The target was FabZ, the bacterial 3-hydroxyacyl-[acyl-carrier-protein] dehydratase, an enzyme of fatty acid synthesis. Its binding site combined short helical stretches, a strand and several loops, and the binder was a 73-residue helical minibinder. All structures and binding outcomes here were predicted by computation, and none was measured.

Target sequence: MDVQLPIEAKDIQKLIPHRYPFLQLDRITAFEPMKTLTAIKNVSINEPQFQGHFPDLPVMPGVLIIEAMAQACGTLAILSEGGRKENEFFFFAGIDEARFKRQVIPGDQLVFEVELLTSRRGIGKFNAVAKVDGQVAVEAIIMCAKRVV

Starting binder sequence: SEERRLLEGDLRFFVANLAGKSEEARELIEEVRRILEARPGGELSDEDHHRVIGIQFRLIRRYRKFAMEEARQ

In silico complex, binder last:
Amino acid sequence: MDVQLPIEAKDIQKLIPHRYPFLQLDRITAFEPMKTLTAIKNVSINEPQFQGHFPDLPVMPGVLIIEAMAQACGTLAILSEGGRKENEFFFFAGIDEARFKRQVIPGDQLVFEVELLTSRRGIGKFNAVAKVDGQVAVEAIIMCAKRVV
Amino acid sequence: SEERRLLEGDLRFFVANLAGKSEEARELIEEVRRILEARPGGELSDEDHHRVIGIQFRLIRRYRKFAMEEARQ
């Protein structure tokens, strides 16, 4: 398998079905099959989640950070299988042990570090961490399920 | 605490983006509000924290649907 890093956003769209404005991952920067993946997202003031979420206090919703972590987990799973099969992809299926540790704001770069813990019957369980400047902002155990559409 | 503030921020996010779009989302948002208001300014019990997170998971799935549909046209 020829996986060339970094994987840019246009090619991430070939791996998972998420699209604007819900696709959160800008780039995949590291990948170890069946083990780990690192992705990034640049948080920018013009993103749609900041529209109605208060002109005077733009804060990245913690739940969208978790969503981005799940997208990274799904990407790890798909790449580990050698790429996405037509009509198959991994969806965010569950969350456990979520903790929100610091605020994330426009101008921050989120680094998602995800690790496959177990994979069985099309369900993957992952340890996931989102960091800003090397410090943990969000951590969770995430489950992704494979679906055929 | 910082975590509570982030949970309250997420509630406001859902109010702004979902409350007017789905009665089910509005009901879930109200349940989170009730849980948070039962302990104003205080930390949530582990049970209540887990319940809020579970509700937020259901809300983000609904947000995904509406956000992608609106972007498409």

In the starting model, the binder's first helix ran from the target's Arg99–Gln103 loop, past Pro61–Leu64, to Gly52–Phe54. Its third helix lay along the target's Phe92–Ile95 strand and reached the Tyr20–Phe22 loop. Each variant was compared with the baseline, meaning the best design up to that point, and every swap refers to a binder position.

With E2D, the binder was predicted to hold the target about as strongly as before, and the baseline stayed. Binder Glu2 had made a hydrogen bond to the backbone of target Gln103, whereas the shorter aspartate kept no lasting contact. That bond, at the very start of the first helix, apparently contributed little.

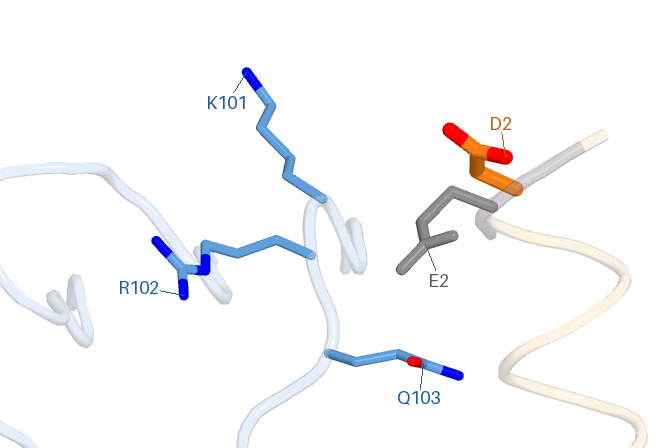
E2D beside target Lys101, Arg102 and Gln103, with the old side chain in gray, the new one in orange and target residues in blue. Here and below, any dashes link polar atoms that lie close in one sampled model; a bond that most other predictions lack is treated as absent in the text.

The sequence containing D10L was predicted to bind far more loosely and was dropped. Binder Asp10, in the first helix, had nestled against target Pro61, Gly62 and Val63 and hydrogen-bonded to the backbone of the latter two. The variant could not be placed reliably on the target. Leucine is similar in size but cannot make side-chain hydrogen bonds, so it probably left those backbone groups without a partner.

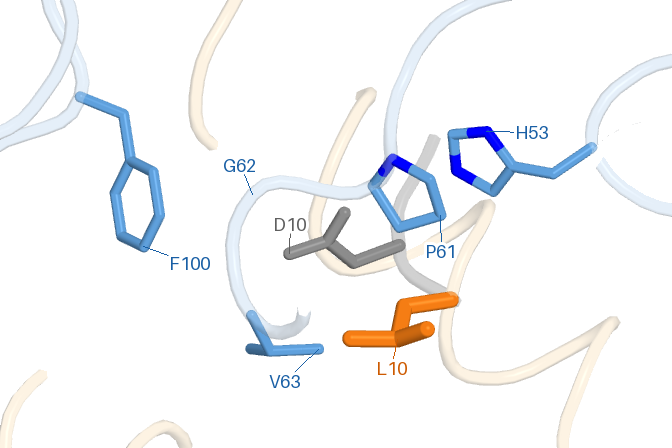
D10L with target His53, Pro61, Gly62, Val63 and Phe100.

I60L appeared to boost predicted binding and became the baseline. In the third helix, binder Ile60 had touched target Phe22, Val63 and Leu64. Leucine kept Phe22 but traded the others for Glu67 and Phe92, while binder Met68 loosened from target Phe22. Moving the side chain's branch farther from the backbone may have fitted this largely hydrophobic patch better, and leucine also tends to favor helices.

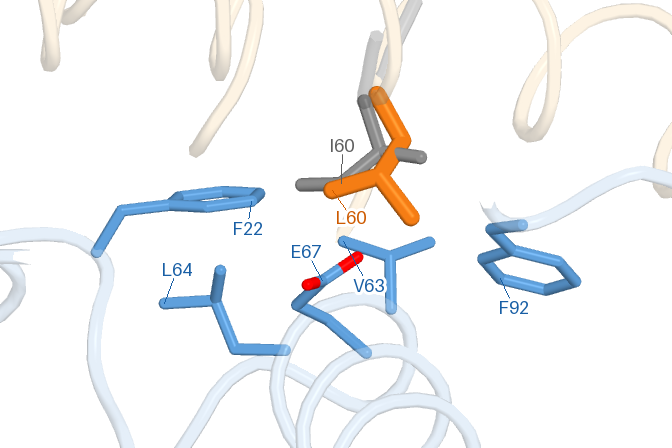
I60L with target Phe22, Val63, Leu64, Glu67 and Phe92.

The H49Q variant was judged worse in predicted binding and was set aside. Binder His49, early in the third helix, had rested against target Arg99 and hydrogen-bonded to it, while glutamine only grazed Ala98. Binder Leu6, Leu7 and Ile53 also lost contacts with that target loop, despite small gains elsewhere. The compact ring may have steadied the loop in a way that a flexible amide could not.

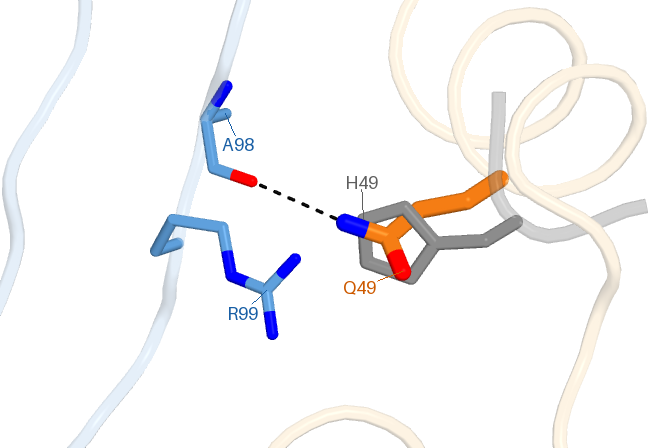
H49Q with target Ala98 and Arg99.

Between the baseline and F13Y+F57Y+M68D, the predictions favored the baseline by a wide margin. Binder Phe13 had sat among target His53, Pro61, Val63 and Leu64, binder Phe57 had covered the Phe92–Ile95 strand, and Met68 had been peripheral. No dependable bound structure emerged. An added hydroxyl could have crowded either ring's site, but the three swaps could not be separated.

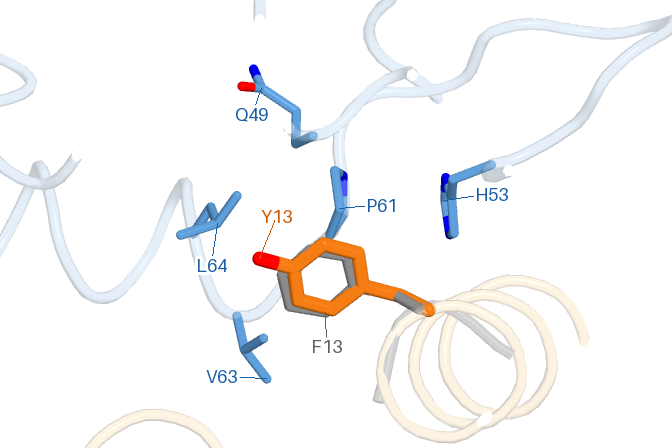
F13Y with target Gln49, His53, Pro61, Val63 and Leu64.

The L7I+D10E+F57E variant showed greatly reduced predicted binding and was discarded. It too lacked a trustworthy placement. Binder Leu7 had leaned on target Phe100, and isoleucine changed its shape. Glutamate lengthened the side chain that bonded to the target's Gly62–Val63 backbone, and at binder position 57 it replaced a ring with a charge. Any of these could have contributed.

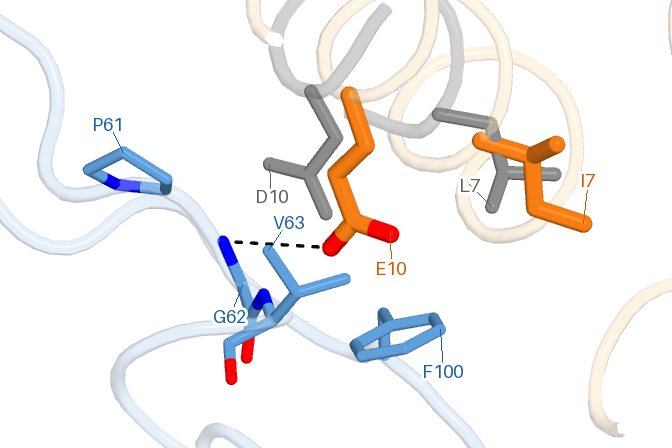
D10E and L7I with target Pro61, Gly62, Val63 and Phe100.

With F14R, the binder was expected to bind much less strongly, so the baseline stood. Binder Phe14, in the first helix, had touched only target Val63, yet the arginine variant could not be docked with confidence. A charge probably suited that nonpolar spot poorly, and the ring may also have supported the binder's own fold.

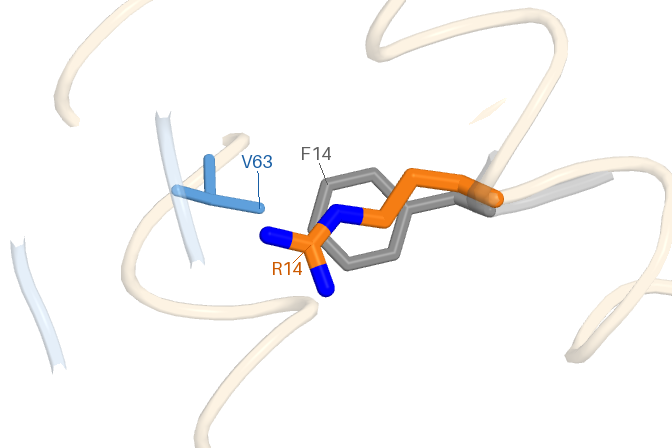
F14R near target Val63, with the variant laid onto the earlier design's pose.

The sequence containing A67V bound more tightly in the predictions and became the baseline. Binder Ala67, late in the third helix, had only skimmed target Pro21 and Phe22, whereas valine settled against both. Its extra methyl groups plausibly filled a hydrophobic gap. The gain came even though binder His49 lost its hydrogen bond to target Arg99 in this model.

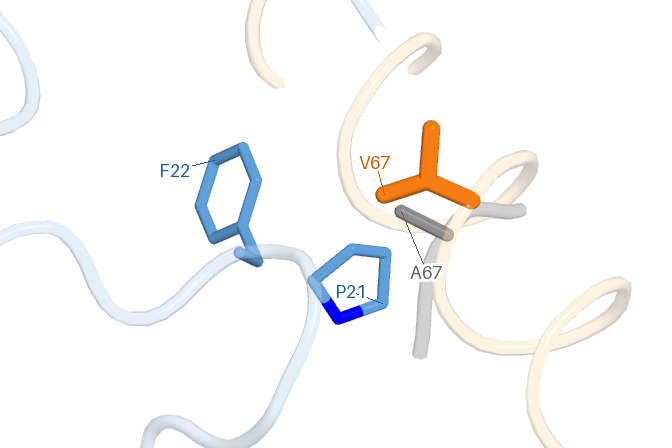
A67V with target Pro21 and Phe22.

E2I+H50K+F57H appeared to strengthen predicted binding, and all three swaps were carried forward. Binder Ile2 rested against target Lys101, which the glutamate had only brushed, while Lys50, like the histidine before it, scarcely reached target Asp96. Binder His57 kept the phenylalanine's contacts with target Phe92, Ala93 and Ile95, lost Gly94, and added a hydrogen bond to the Phe92 backbone. A ring that can also bond to a strand is an attractive explanation, but this swap was not tested alone.

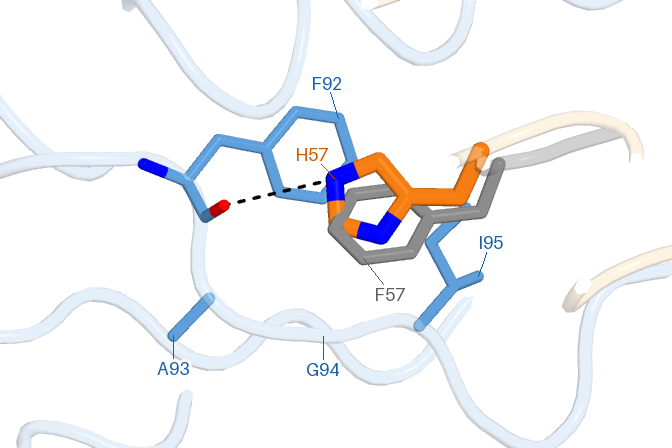
F57H with target Phe92, Ala93, Gly94 and Ile95.

The predicted binding of D10F was judged far worse than that of the baseline, which was retained. As with leucine, the model found no convincing way to seat the binder. Phenylalanine removed the side-chain hydrogen bonds to the backbone of target Gly62 and Val63 and added bulk, reinforcing the inference that this spot needed a polar partner.

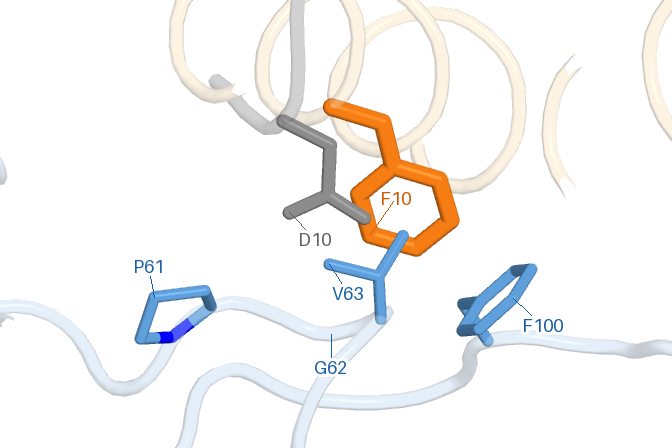
D10F with target Pro61, Gly62, Val63 and Phe100.

Of the baseline and D10N+Q56F+F66V, the better predicted binder was the variant, which took over as the baseline. Binder Asn10 no longer touched target Pro61 but preserved the backbone bonds to Gly62 and Val63, so a negative charge was evidently dispensable. Binder Phe56 lay against target Val63, which glutamine had hardly reached, and position 66 stayed off the interface. Elsewhere, binder Leu6 gained target Lys101 and binder Phe13 lost target Gln49. Better burial of Val63 may have helped, although the credit belonged to the set.

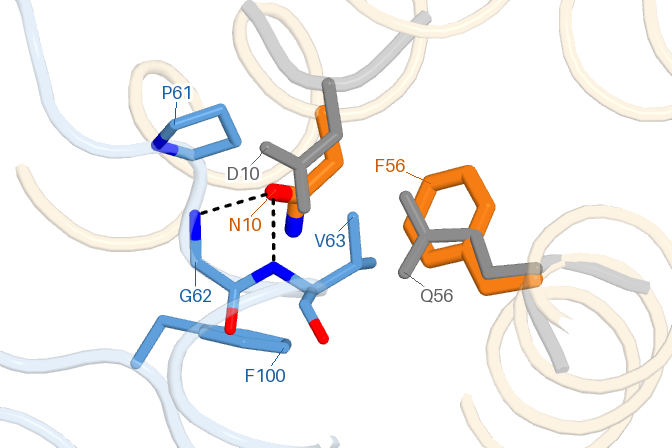
D10N and Q56F with target Pro61, Gly62, Val63 and Phe100.

The I2D+G9T+F13S variant showed much weaker binding in the predictions and was rejected. Binder Asp2 made no stable contact, and Thr9 kept glycine's backbone bond to target His53 while adding a contact with Phe54. Binder Ser13 still touched target His53 and Pro61 but could not reach Val63 or Leu64, and binder Glu3 lost its packing against target Phe100. The space vacated by the Phe13 ring was a likely cause, though not an isolated one.

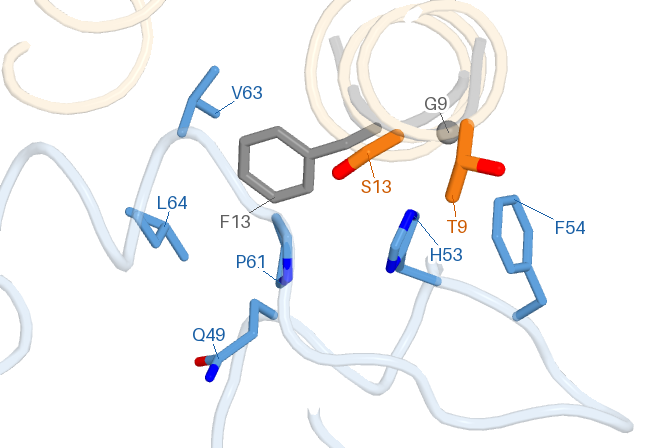
F13S and G9T with target Gln49, His53, Phe54, Pro61, Val63 and Leu64.

With E3I+L6I+F13L, the binder was predicted to bind far less strongly, leaving the baseline in place. Binder Glu3 had formed a salt bridge with target Arg99 and a hydrogen bond to the Phe100 backbone, and isoleucine could make neither. Binder Ile6 kept most of leucine's contacts, while Leu13 gained target Gln49 but lost His53 and Val63. Binder Gly9 and Arg12 also let go of the target's His53–Phe54 loop, and binder His49 lost packing against target Arg99. The first helix seemed to have loosened at both ends of its footprint.

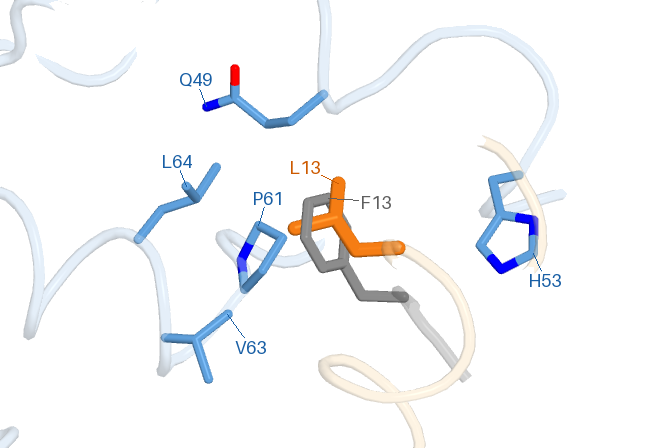
F13L with target Gln49, His53, Pro61, Val63 and Leu64.

The sequence containing L6Q+R12W+H49N was modelled as binding more loosely and was not kept. Binder Leu6 had spanned target Phe100 through Gln103, but glutamine retained only Phe100. Binder Trp12 met target Phe54 as arginine had. Binder Asn49 gave up histidine's hydrogen bonds to target Arg99 and the Ala98 backbone, echoing H49Q. A weaker hold on this loop was a reasonable reading, though binder His57 and Leu60 also shed contacts.

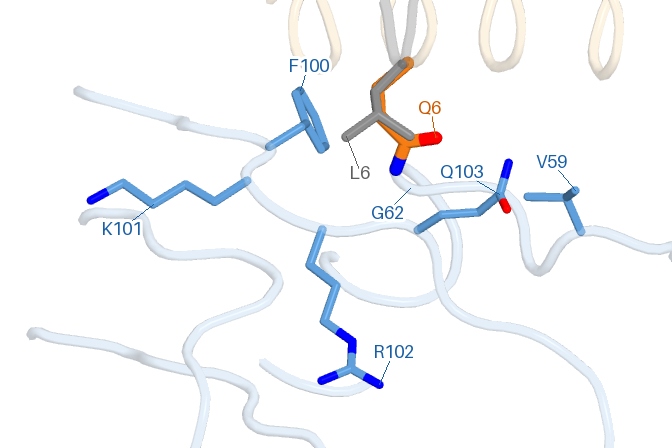
L6Q with target Val59, Gly62, Phe100, Lys101, Arg102 and Gln103.

I2W appeared to compromise predicted binding, and isoleucine stayed. Binder Ile2 had by then been only lightly touching target Lys101, and tryptophan found no steady partner. Binder His49 also lost its packing against target Arg99. These small changes did not clearly explain the result, since shortening glutamate to aspartate here had removed a contact at no apparent cost.

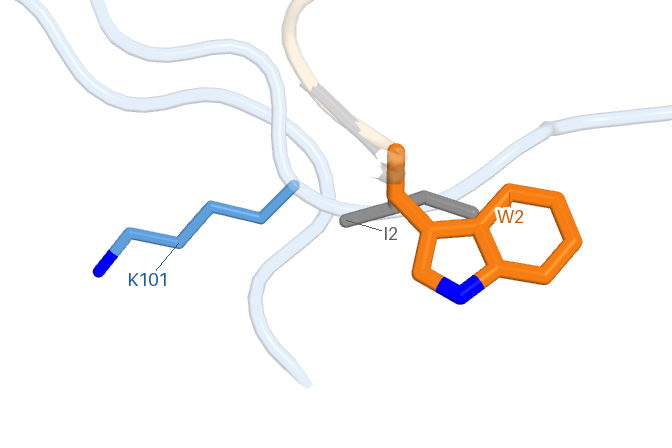
I2W beside target Lys101.

Set against the baseline, N10H was judged a worse predicted binder and was dropped. Binder His10 kept the hydrogen bond to the backbone of target Gly62 and newly touched Phe100, but lost the bond to Val63. Binder Leu6 also slipped from target Lys101. Polarity alone seemed insufficient, as the larger ring did not reproduce the geometry shared by aspartate and asparagine.

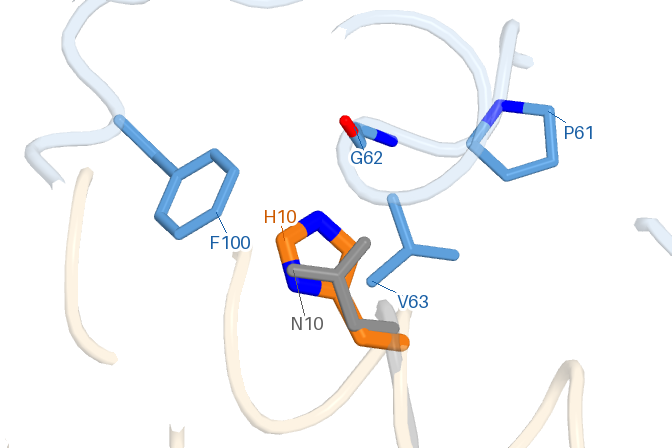
N10H with target Pro61, Gly62, Val63 and Phe100.

Between H57T and the baseline, the stronger predicted binder was the baseline. Binder His57 had covered target Phe92 through Ile95 and bonded to the Phe92 backbone, whereas threonine merely touched Phe92. Binder Arg61 gained a bond to the backbone of target Ala93, but binder His49 lost its bond to target Arg99 and Leu60 left target Phe22. Threonine was probably too short to cover the strand as histidine and phenylalanine had.

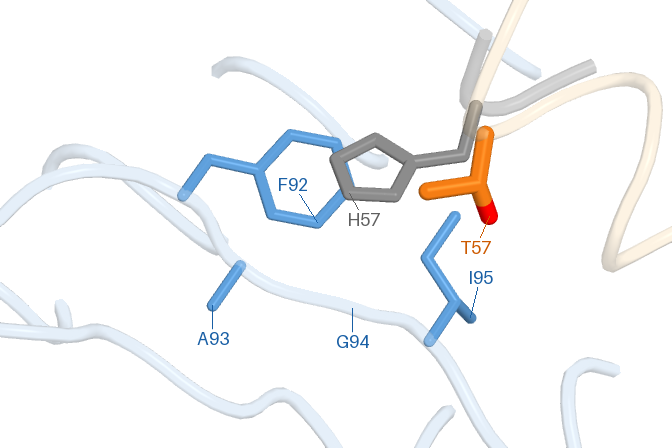
H57T with target Phe92, Ala93, Gly94 and Ile95.

The D46S variant showed essentially unchanged predicted binding and was not adopted. Binder Asp46, near the start of the third helix, had only fleeting contact with target Arg99, and serine had no persistent partner. Although opposite charges lay near each other, they had formed no salt bridge, so there was probably little to lose.

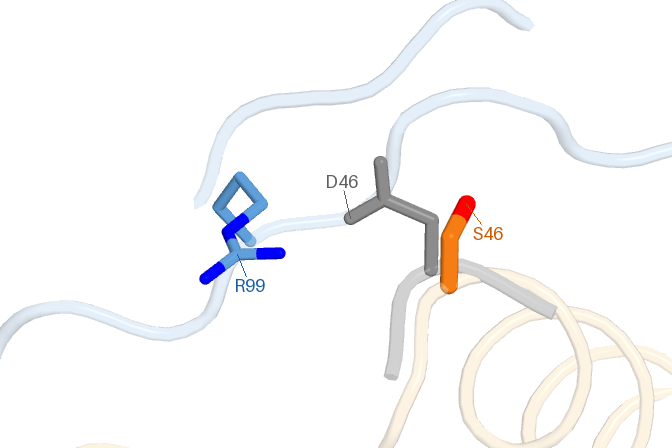
D46S beside target Arg99.

With L6W+N10S+D46L, the binder was expected to bind much less strongly, and the baseline held. Binder Trp6 kept target Phe100 but left Lys101–Gln103 for Gly62 and Val63. Binder Ser10 bonded only to the backbone of target Val63, and Leu46 stayed clear of the target. Despite minor gains elsewhere, binder Glu3 lost its salt bridge to target Arg99 and binder Gly9 its bond to target His53. A bulky residue one turn from a shortened anchor may have shifted the first helix.

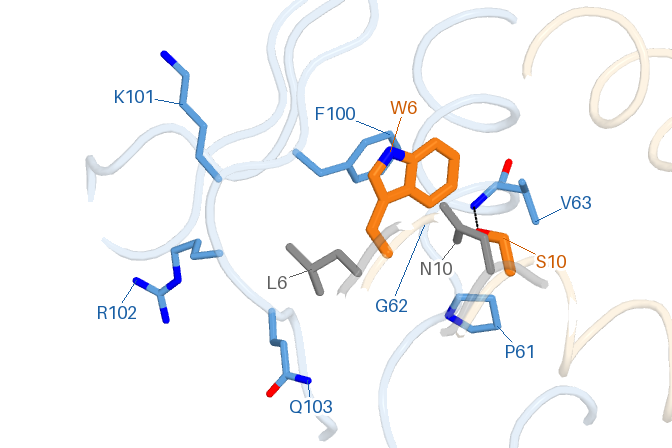
L6W and N10S with target Pro61, Gly62, Val63, Phe100, Lys101, Arg102 and Gln103.

The best design overall was therefore the one completed by D10N+Q56F+F66V, carrying E2I+D10N+H50K+Q56F+F57H+I60L+F66V+A67V relative to the start. It was predicted to bind far better than the starting binder, with a confidently modelled interface.

Final binder sequence: SIERRLLEGNLRFFVANLAGKSEEARELIEEVRRILEARPGGELSDEDHKRVIGIFHRLLRRYRKVVMEEARQ

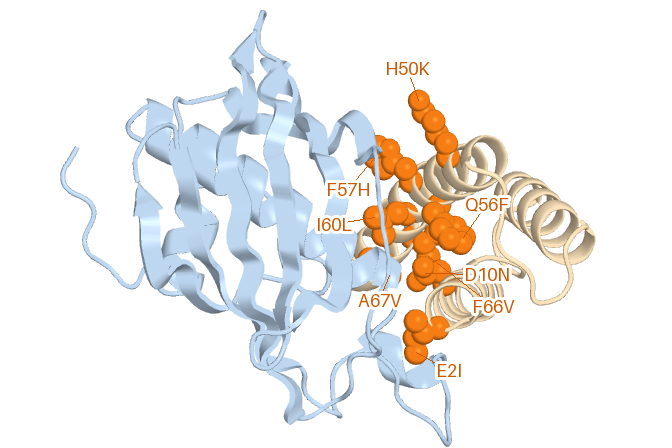
The whole final complex, with the target in pale blue, the binder in pale orange and side chains that differ from the start as orange spheres.

For this target, the predictions favored a small polar side chain at binder position 10, asparagine or aspartate, bonding to the backbone of both target Gly62 and Val63. Around that anchor they favored nonpolar cover, with binder Phe13 and Phe14 beside target Val63, joined by Phe56 in the best design. Along the third helix, they favored a ring at binder position 57 over the target's Phe92–Ile95 strand, and leucine at 60 and valine at 67 near target Pro21 and Phe22. The target's Ala98–Gln103 loop was best served by binder His49, together with Glu3, Leu6 and Leu7, although those three were changed only in combinations.

The predictions disfavored hydrophobic or larger residues at binder position 10, arginine at 14, amides at 49, threonine at 57 and tryptophan at 2. Every variant that replaced binder Phe13 or Leu6 also fared worse, always alongside other swaps, so both are best kept. Modest changes at the rim, such as E2D and D46S, made little predicted difference.